Client: A tyrosine on one of the target's strands sits among several side chains of my 94-residue minibinder. The target is a putative bacterial aspartate-semialdehyde dehydrogenase.

Target sequence: MKQVGIVGWRGMVGSVLLQRMIEENDFDDITAHFFSTSSAGAPGPVINGRSDRLKDANSLSALAEMDIIITCQGGDYTKAIYPALINHGWQGYWIDAGFGAADG

Starting binder: DRKSGPSVKVNVFYPAKTDDGKIKDASARLFNKNKKKWKEVPKPKSLSVNKDGTSISVDYTVKDPDDPIHRLVIVIKLGSGKEDTISIPVALSN

The two are predicted to dock like this:
């Protein structure tokens, strides 16, 4: 089962986006992990009645466990973390998606 | 004056250690949900694979969207002949 890391989920996670993912069964064939740059250890979103704590988006070892990383943190995060993750030996898809929130 | 209409910009990166792992080709389709069914947005504003085969850039402008959430489907062909499909929800931004 694919391990999918989602970084910056608060910028992605208006109730509509997350609800849309649930409605479309996006979580059925994957294990989702939610990462934060500022709130690691806080409760993550509730998916199908369960919730995990947010993982540290600056932890290369935690990110390296993912097969796919989807980030909405913006280009500065990608420029800082992706090269380091590659040097850590990671082989997977990194998807930089500029979701939703105002530029700030 | 940044507004040119709601847009989606997605970059996909894949570390290419060998020619077999390089991105050789990519295609994208973007769908919005219109009254409980999916409707394809006409061709992207741009879609490109970099010269090193390590990234894909996809850019759409969506005129008059009915729904702020869209589904982006990217099909990736690697040098090995392997095809991967990425299907993700995306939110439009202004």

Consultant: Every structure and outcome here is a computed prediction, untested by experiment. Each step is compared with the parent, the best design so far.

Client: Take L78W+I86V. The binder's L78 grazes that tyrosine, target Y93, while its I86 rests against target Y93 and I95.

Consultant: The modelled interface deteriorates sharply. W78 finds no steady partner, V86 hardly reaches target I95, and hydrogen bonds to target Q91 disappear. Shortening the isoleucine may loosen the hydrophobic packing, though the bulky tryptophan could share the blame.

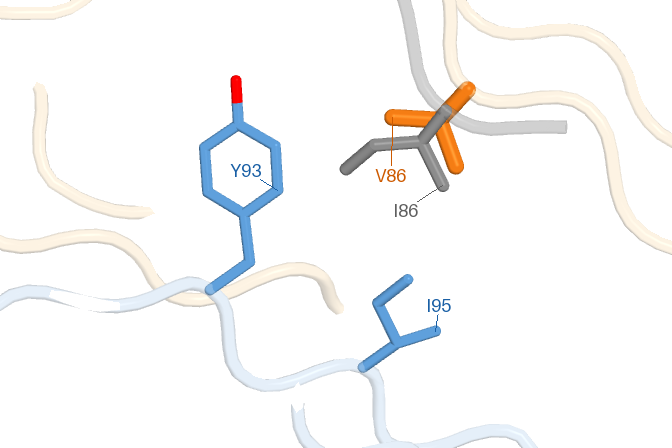
Binder swap I86V beside target Y93 and I95, with the old side chain gray, the new one orange and target residues blue. Each close-up shows one of several predicted models, with close polar atoms joined by dashes; the text goes by what most predictions agree on, which may be fewer bonds.

Client: What about G5F+Y14K, both in loops? Binder G5 has no steady contact; Y14 hydrogen-bonds to target Q91 and lies against target G92 and Y93.

Consultant: The modelled interface improves, and this becomes the parent. K14 still touches target Y93, and its backbone hydrogen-bonds to target Y82, while the bonds to Q91 go. F5 has no steady partner, so the new backbone bond is a plausible reason, but neither swap is tested alone.

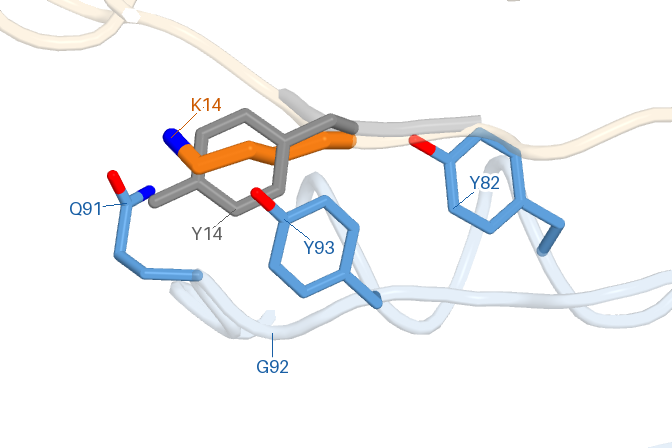
Binder swap Y14K with target Y82, Q91, G92 and Y93.

Client: And K17L+P89G? The binder's loop residue K17 brushes target Q91, and its strand residue P89 sits against target L17 and M21.

Consultant: That pair underperforms in silico. The new leucine packs against target Q91, but G89 only skims target L17 and F99. Glycine probably leaves the target's helix poorly covered and makes the binder's backbone more flexible.

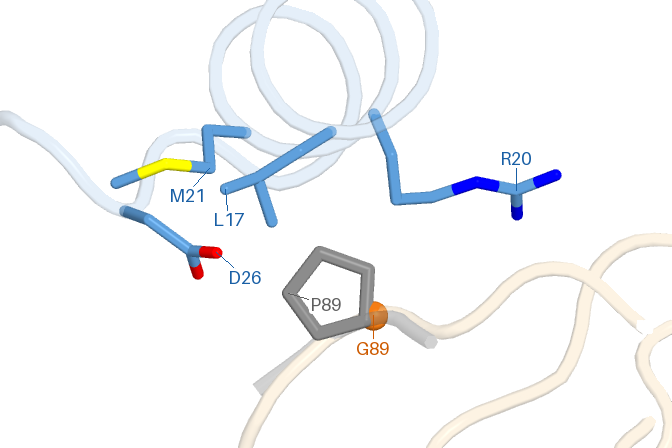
Binder swap P89G with target L17, R20, M21 and D26.

Client: How does R71Q+L78Y fare? On one binder strand, R71 forms salt bridges with target E24 and D26, and L78 lightly touches target Y93.

Consultant: The modelled interaction gets weaker. Y78 gains a hydrogen bond to target Y93, but Q71 has no lasting contact. Losing a positive charge beside an acidic patch may cost more than that bond returns.

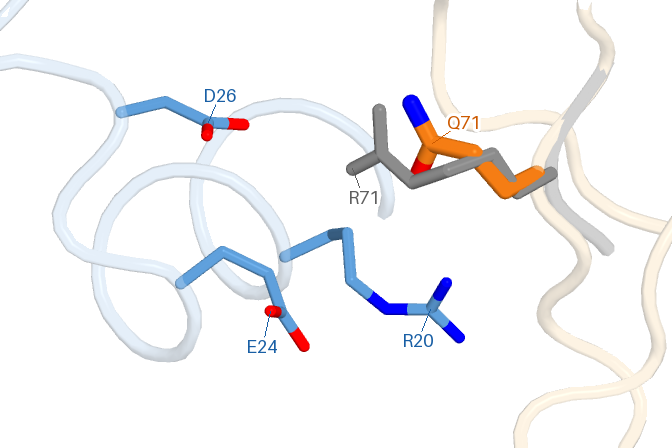
Binder swap R71Q with target R20, E24 and D26.

Client: Consider L78V+A91I. Binder L78 just reaches target Y93, and A91, in a loop, just reaches target V13 and L17.

Consultant: The modelled interface is essentially unchanged, so the parent stays. V78 still grazes the tyrosine, while I91 settles against target V13 and L17. The contacts don't explain why the added packing brings no gain.

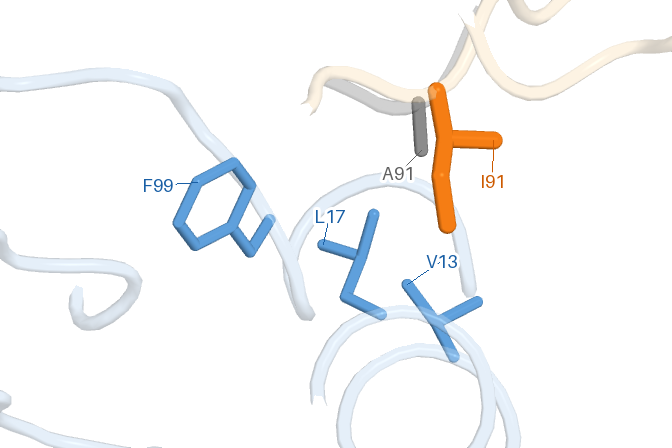
Binder swap A91I with target V13, L17 and F99.

Client: What of F13M+I76W, both on strands? Binder F13 lies against target Y82 and W94 and pairs backbones with W94; binder I76 touches target Y93.

Consultant: It performs about level with the parent in silico and isn't kept. M13 preserves the phenylalanine's contacts, suggesting that another sizeable hydrophobic residue can serve. W76 adds a hydrogen bond to target Y93, perhaps offset by binder V12 and I86 losing touch with that ring.

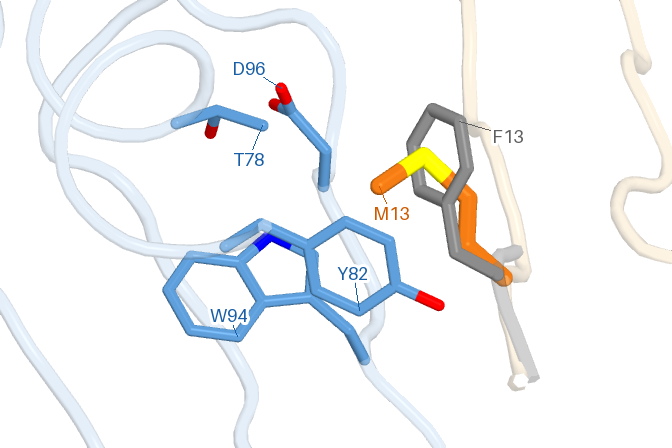
Binder swap F13M with target T78, Y82, W94 and D96.

Client: Then R71I+D84N? Binder R71 bridges to target E24 and D26, and the binder's strand residue D84 touches and hydrogen-bonds to target Y93.

Consultant: This step is expected to reduce affinity. N84 keeps the hydrogen bond, but I71 makes no steady contact, and binder K14 loses its bond to target Y82. The missing salt bridges are again a likely cause.

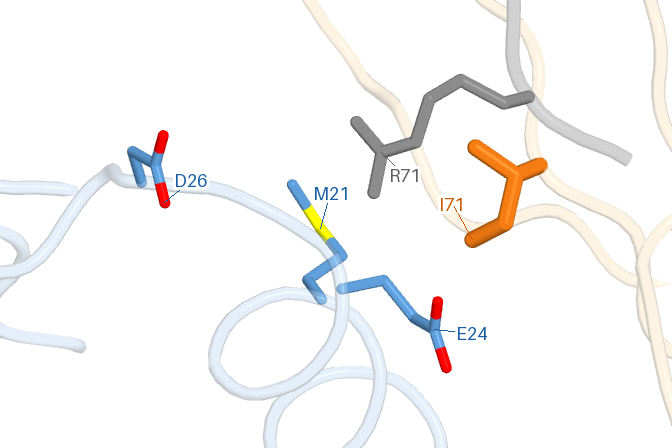
Binder swap R71I with target M21, E24 and D26.

Client: What happens with V8L+H70D? Both are binder strand positions without a steady target contact.

Consultant: The modelled interaction gets stronger, and both swaps carry forward. The pose shifts: L8 meets target F99, D70's backbone hydrogen-bonds to target R20, and binder F5 now lies against target M12, V16 and F99. Binder D67 and I69 let go of the target's helix. The new hydrophobic cluster probably outweighs that loss, though either swap could drive the shift.

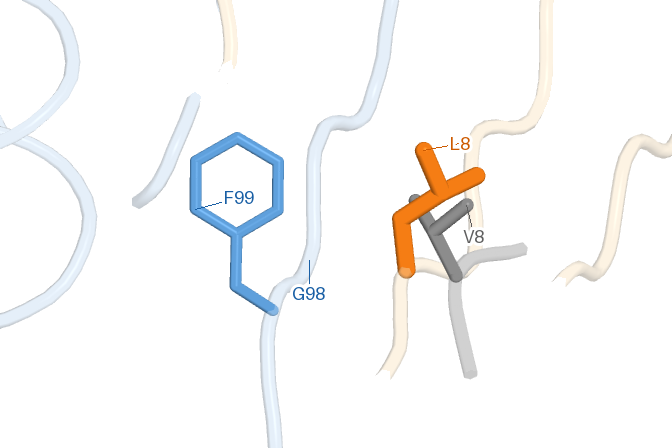
Binder swap V8L with target G98 and F99.

Client: And S7V+K14Y? Binder S7, on the first strand, bonds to the backbone of target G100 through both backbone and side chain. K14 contacts target Y82 and Y93.

Consultant: Here the modelled interface deteriorates. V7 keeps the backbone pairing and touches target A101 and A102, but has no hydroxyl to bond with. Y14 lies against target G92 and Y93 without the Y82 bond, and binder F5 leaves its hydrophobic patch. Any of these losses could matter.

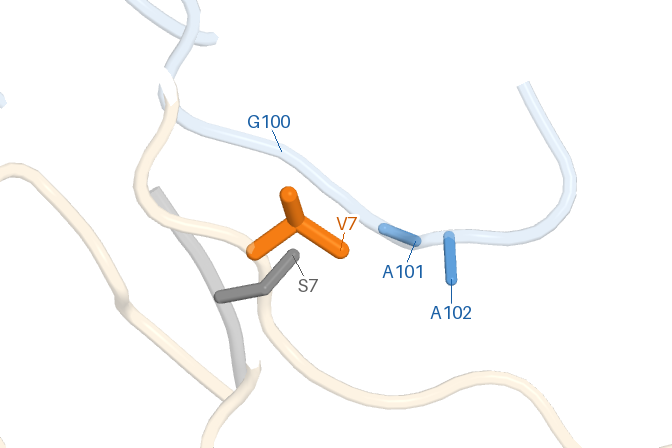
Binder swap S7V with target G100, A101 and A102.

Client: On that same strand, how about P6N+V10I? Binder P6 rests on target G100, A101 and A102; V10 skims target I95, D96 and A97.

Consultant: This outperforms the parent in silico and replaces it. N6 pairs backbones with target G100, I10 packs against target A97, and binder D70 gains a salt bridge with target R20, despite nearing the like-charged E24. Asparagine has the backbone NH that proline lacks, which may help strand pairing, while the larger isoleucine may fill a gap.

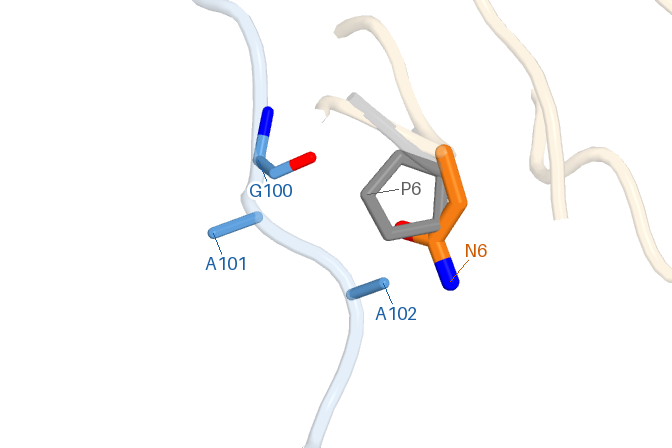
Binder swap P6N with target G100, A101 and A102.

Client: What does V12A+I86Q do? Both binder strand residues press against target Y93 and I95.

Consultant: The modelled interaction gets much weaker. The pose shifts, A12 pairs backbones with target D96, and Q86 bonds to target K2 while still touching Y93. Binder F13 abandons target Y82 and W94. Shrinking one hydrophobic side chain and making the other polar seems to let the strand slip out of register.

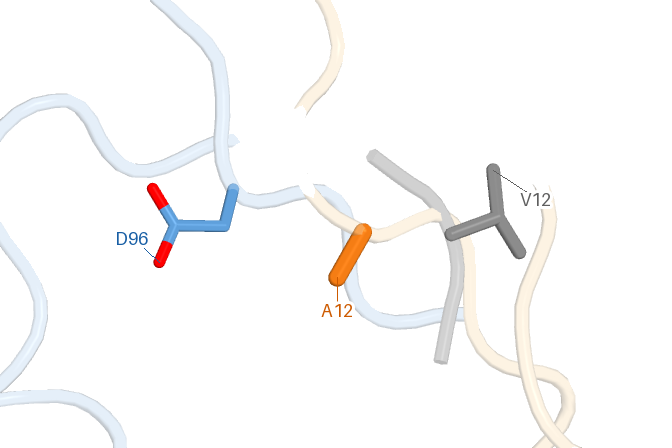
Binder swap V12A near target D96, with the old binder laid onto the new pose.

Client: And I10K+F13E? Binder I10 touches target A97, and F13 sits against target Y82 and W94.

Consultant: A large drop in affinity is expected. K10 bonds to the backbone of target D96 and G98. E13 keeps its backbone pairing and touches target Y82, but no longer packs against W94, and binder F5 loses its patch. Charged groups probably suit these nonpolar contacts poorly, because burying them strips away water.

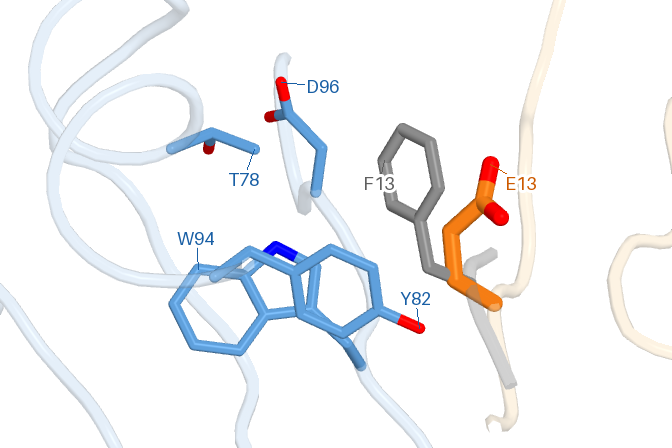
Binder swap F13E with target T78, Y82, W94 and D96.

Client: How about S4G+P89I? The binder's loop residue S4 brushes target A101 and A102; P89 now nestles against target L17, R20, M21 and D26.

Consultant: It underperforms badly in silico. G4 brushes the same residues, while I89 touches target R20, M21 and E24 but misses L17 and D26. Binder D70 and V90 lose their backbone bonds to target R20. Proline's compact, rigid ring may be what positions this region against the helix.

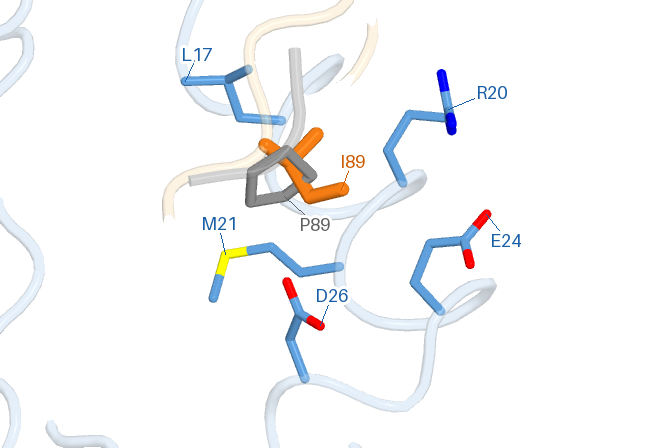
Binder swap P89I with target L17, R20, M21, E24 and D26.

Client: What about K14F+R71K? Binder K14 bonds to target Y82 and touches Y93; R71 now has its salt bridge with target D26.

Consultant: The modelled interface deteriorates greatly. F14 rests on target G92 and Y93 without the Y82 bond, and K71 has no steady partner. Positive charge alone may not replace arginine's reach and forked tip, though either swap could be responsible.

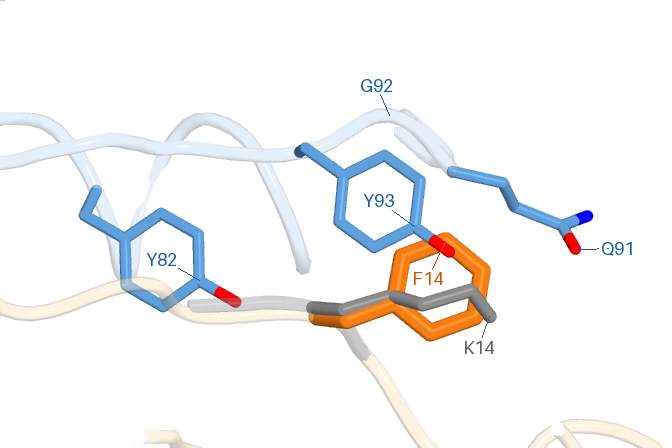
Binder swap K14F with target Y82, Q91, G92 and Y93.

Client: Consider K3E+F5K, in the binder's opening loop. K3 grazes target M12 and V16; F5 covers target M12, V13, V16, F99 and G100.

Consultant: This is expected to reduce affinity substantially. E3 has no steady contact, and K5 retains only target F99 and G100. Lysine likely cannot stand in for an aromatic ring on the nonpolar face of the target's helix.

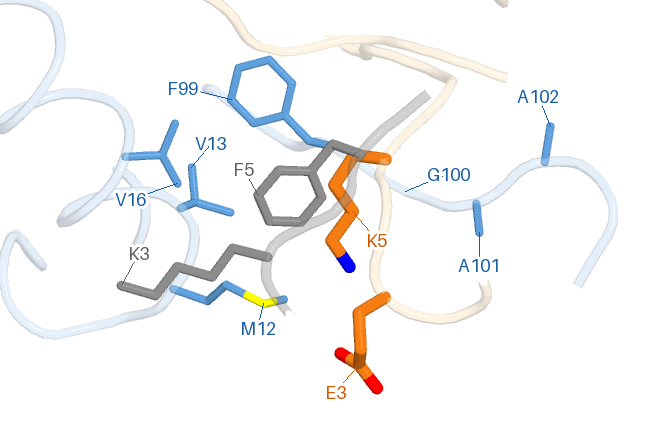
Binder swaps F5K and K3E with target M12, V13, V16, F99 and G100.

Client: And N6P+K14Y, restoring the starting residues? Binder N6 pairs with target G100 and touches A102; K14 contacts target Y82 and Y93.

Consultant: The modelled interaction weakens. P6 lies along target G100 to A102, and Y14 against target G92 and Y93, but each position loses its backbone hydrogen bond. Binder D70's salt bridge with target R20 also goes. Packing apparently doesn't make up for those polar contacts.

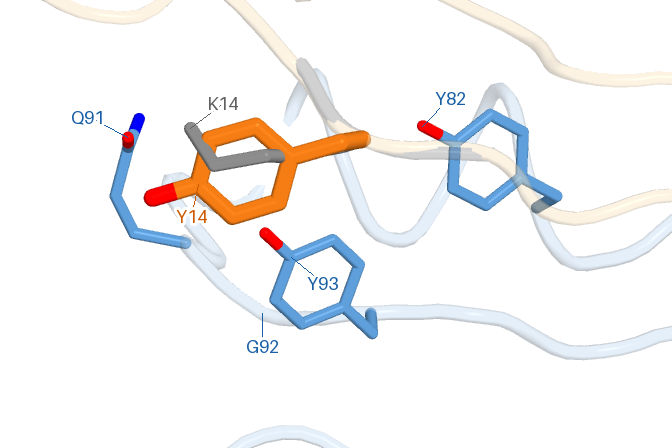
Binder swap K14Y with target Y82, Q91, G92 and Y93.

Client: Which design comes out best overall?

Consultant: The one carrying G5F+P6N+V8L+V10I+Y14K+H70D. It far outperforms the start in silico, and its interface is predicted with confidence.

Final binder: DRKSFNSLKINVFKPAKTDDGKIKDASARLFNKNKKKWKEVPKPKSLSVNKDGTSISVDYTVKDPDDPIDRLVIVIKLGSGKEDTISIPVALSN

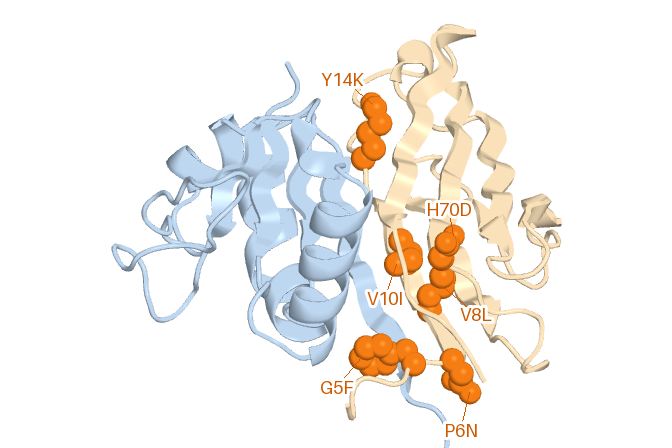
The whole final complex, with the target pale blue, the binder pale orange and side chains that differ from the start as orange spheres.

Client: So what does this target want from a binder?

Consultant: The predictions favor a binder strand that pairs backbones with target W94, D96, G98 and G100, through binder positions 13, 11, 9, 7 and 6. They favor hydrophobic side chains around it: an aromatic at 5 for target M12, V13, V16 and F99; leucine at 8 for target F99; isoleucine at 10 for target A97; binder V12 and I86 for target Y93 and I95; and phenylalanine, or possibly methionine, at 13 for target Y82 and W94. Elsewhere they prefer serine at 7, lysine at 14, aspartate at 70 facing target R20, arginine at 71 facing target D26, and proline at 89 against the helix.

Because the swaps come in pairs, each preference is an inference. With that caveat, the predictions argue against charges at binder positions 5, 10 and 13, smaller or polar residues at 12 and 86, proline at 6, aromatics at 14, and replacing the binder's R71 or P89.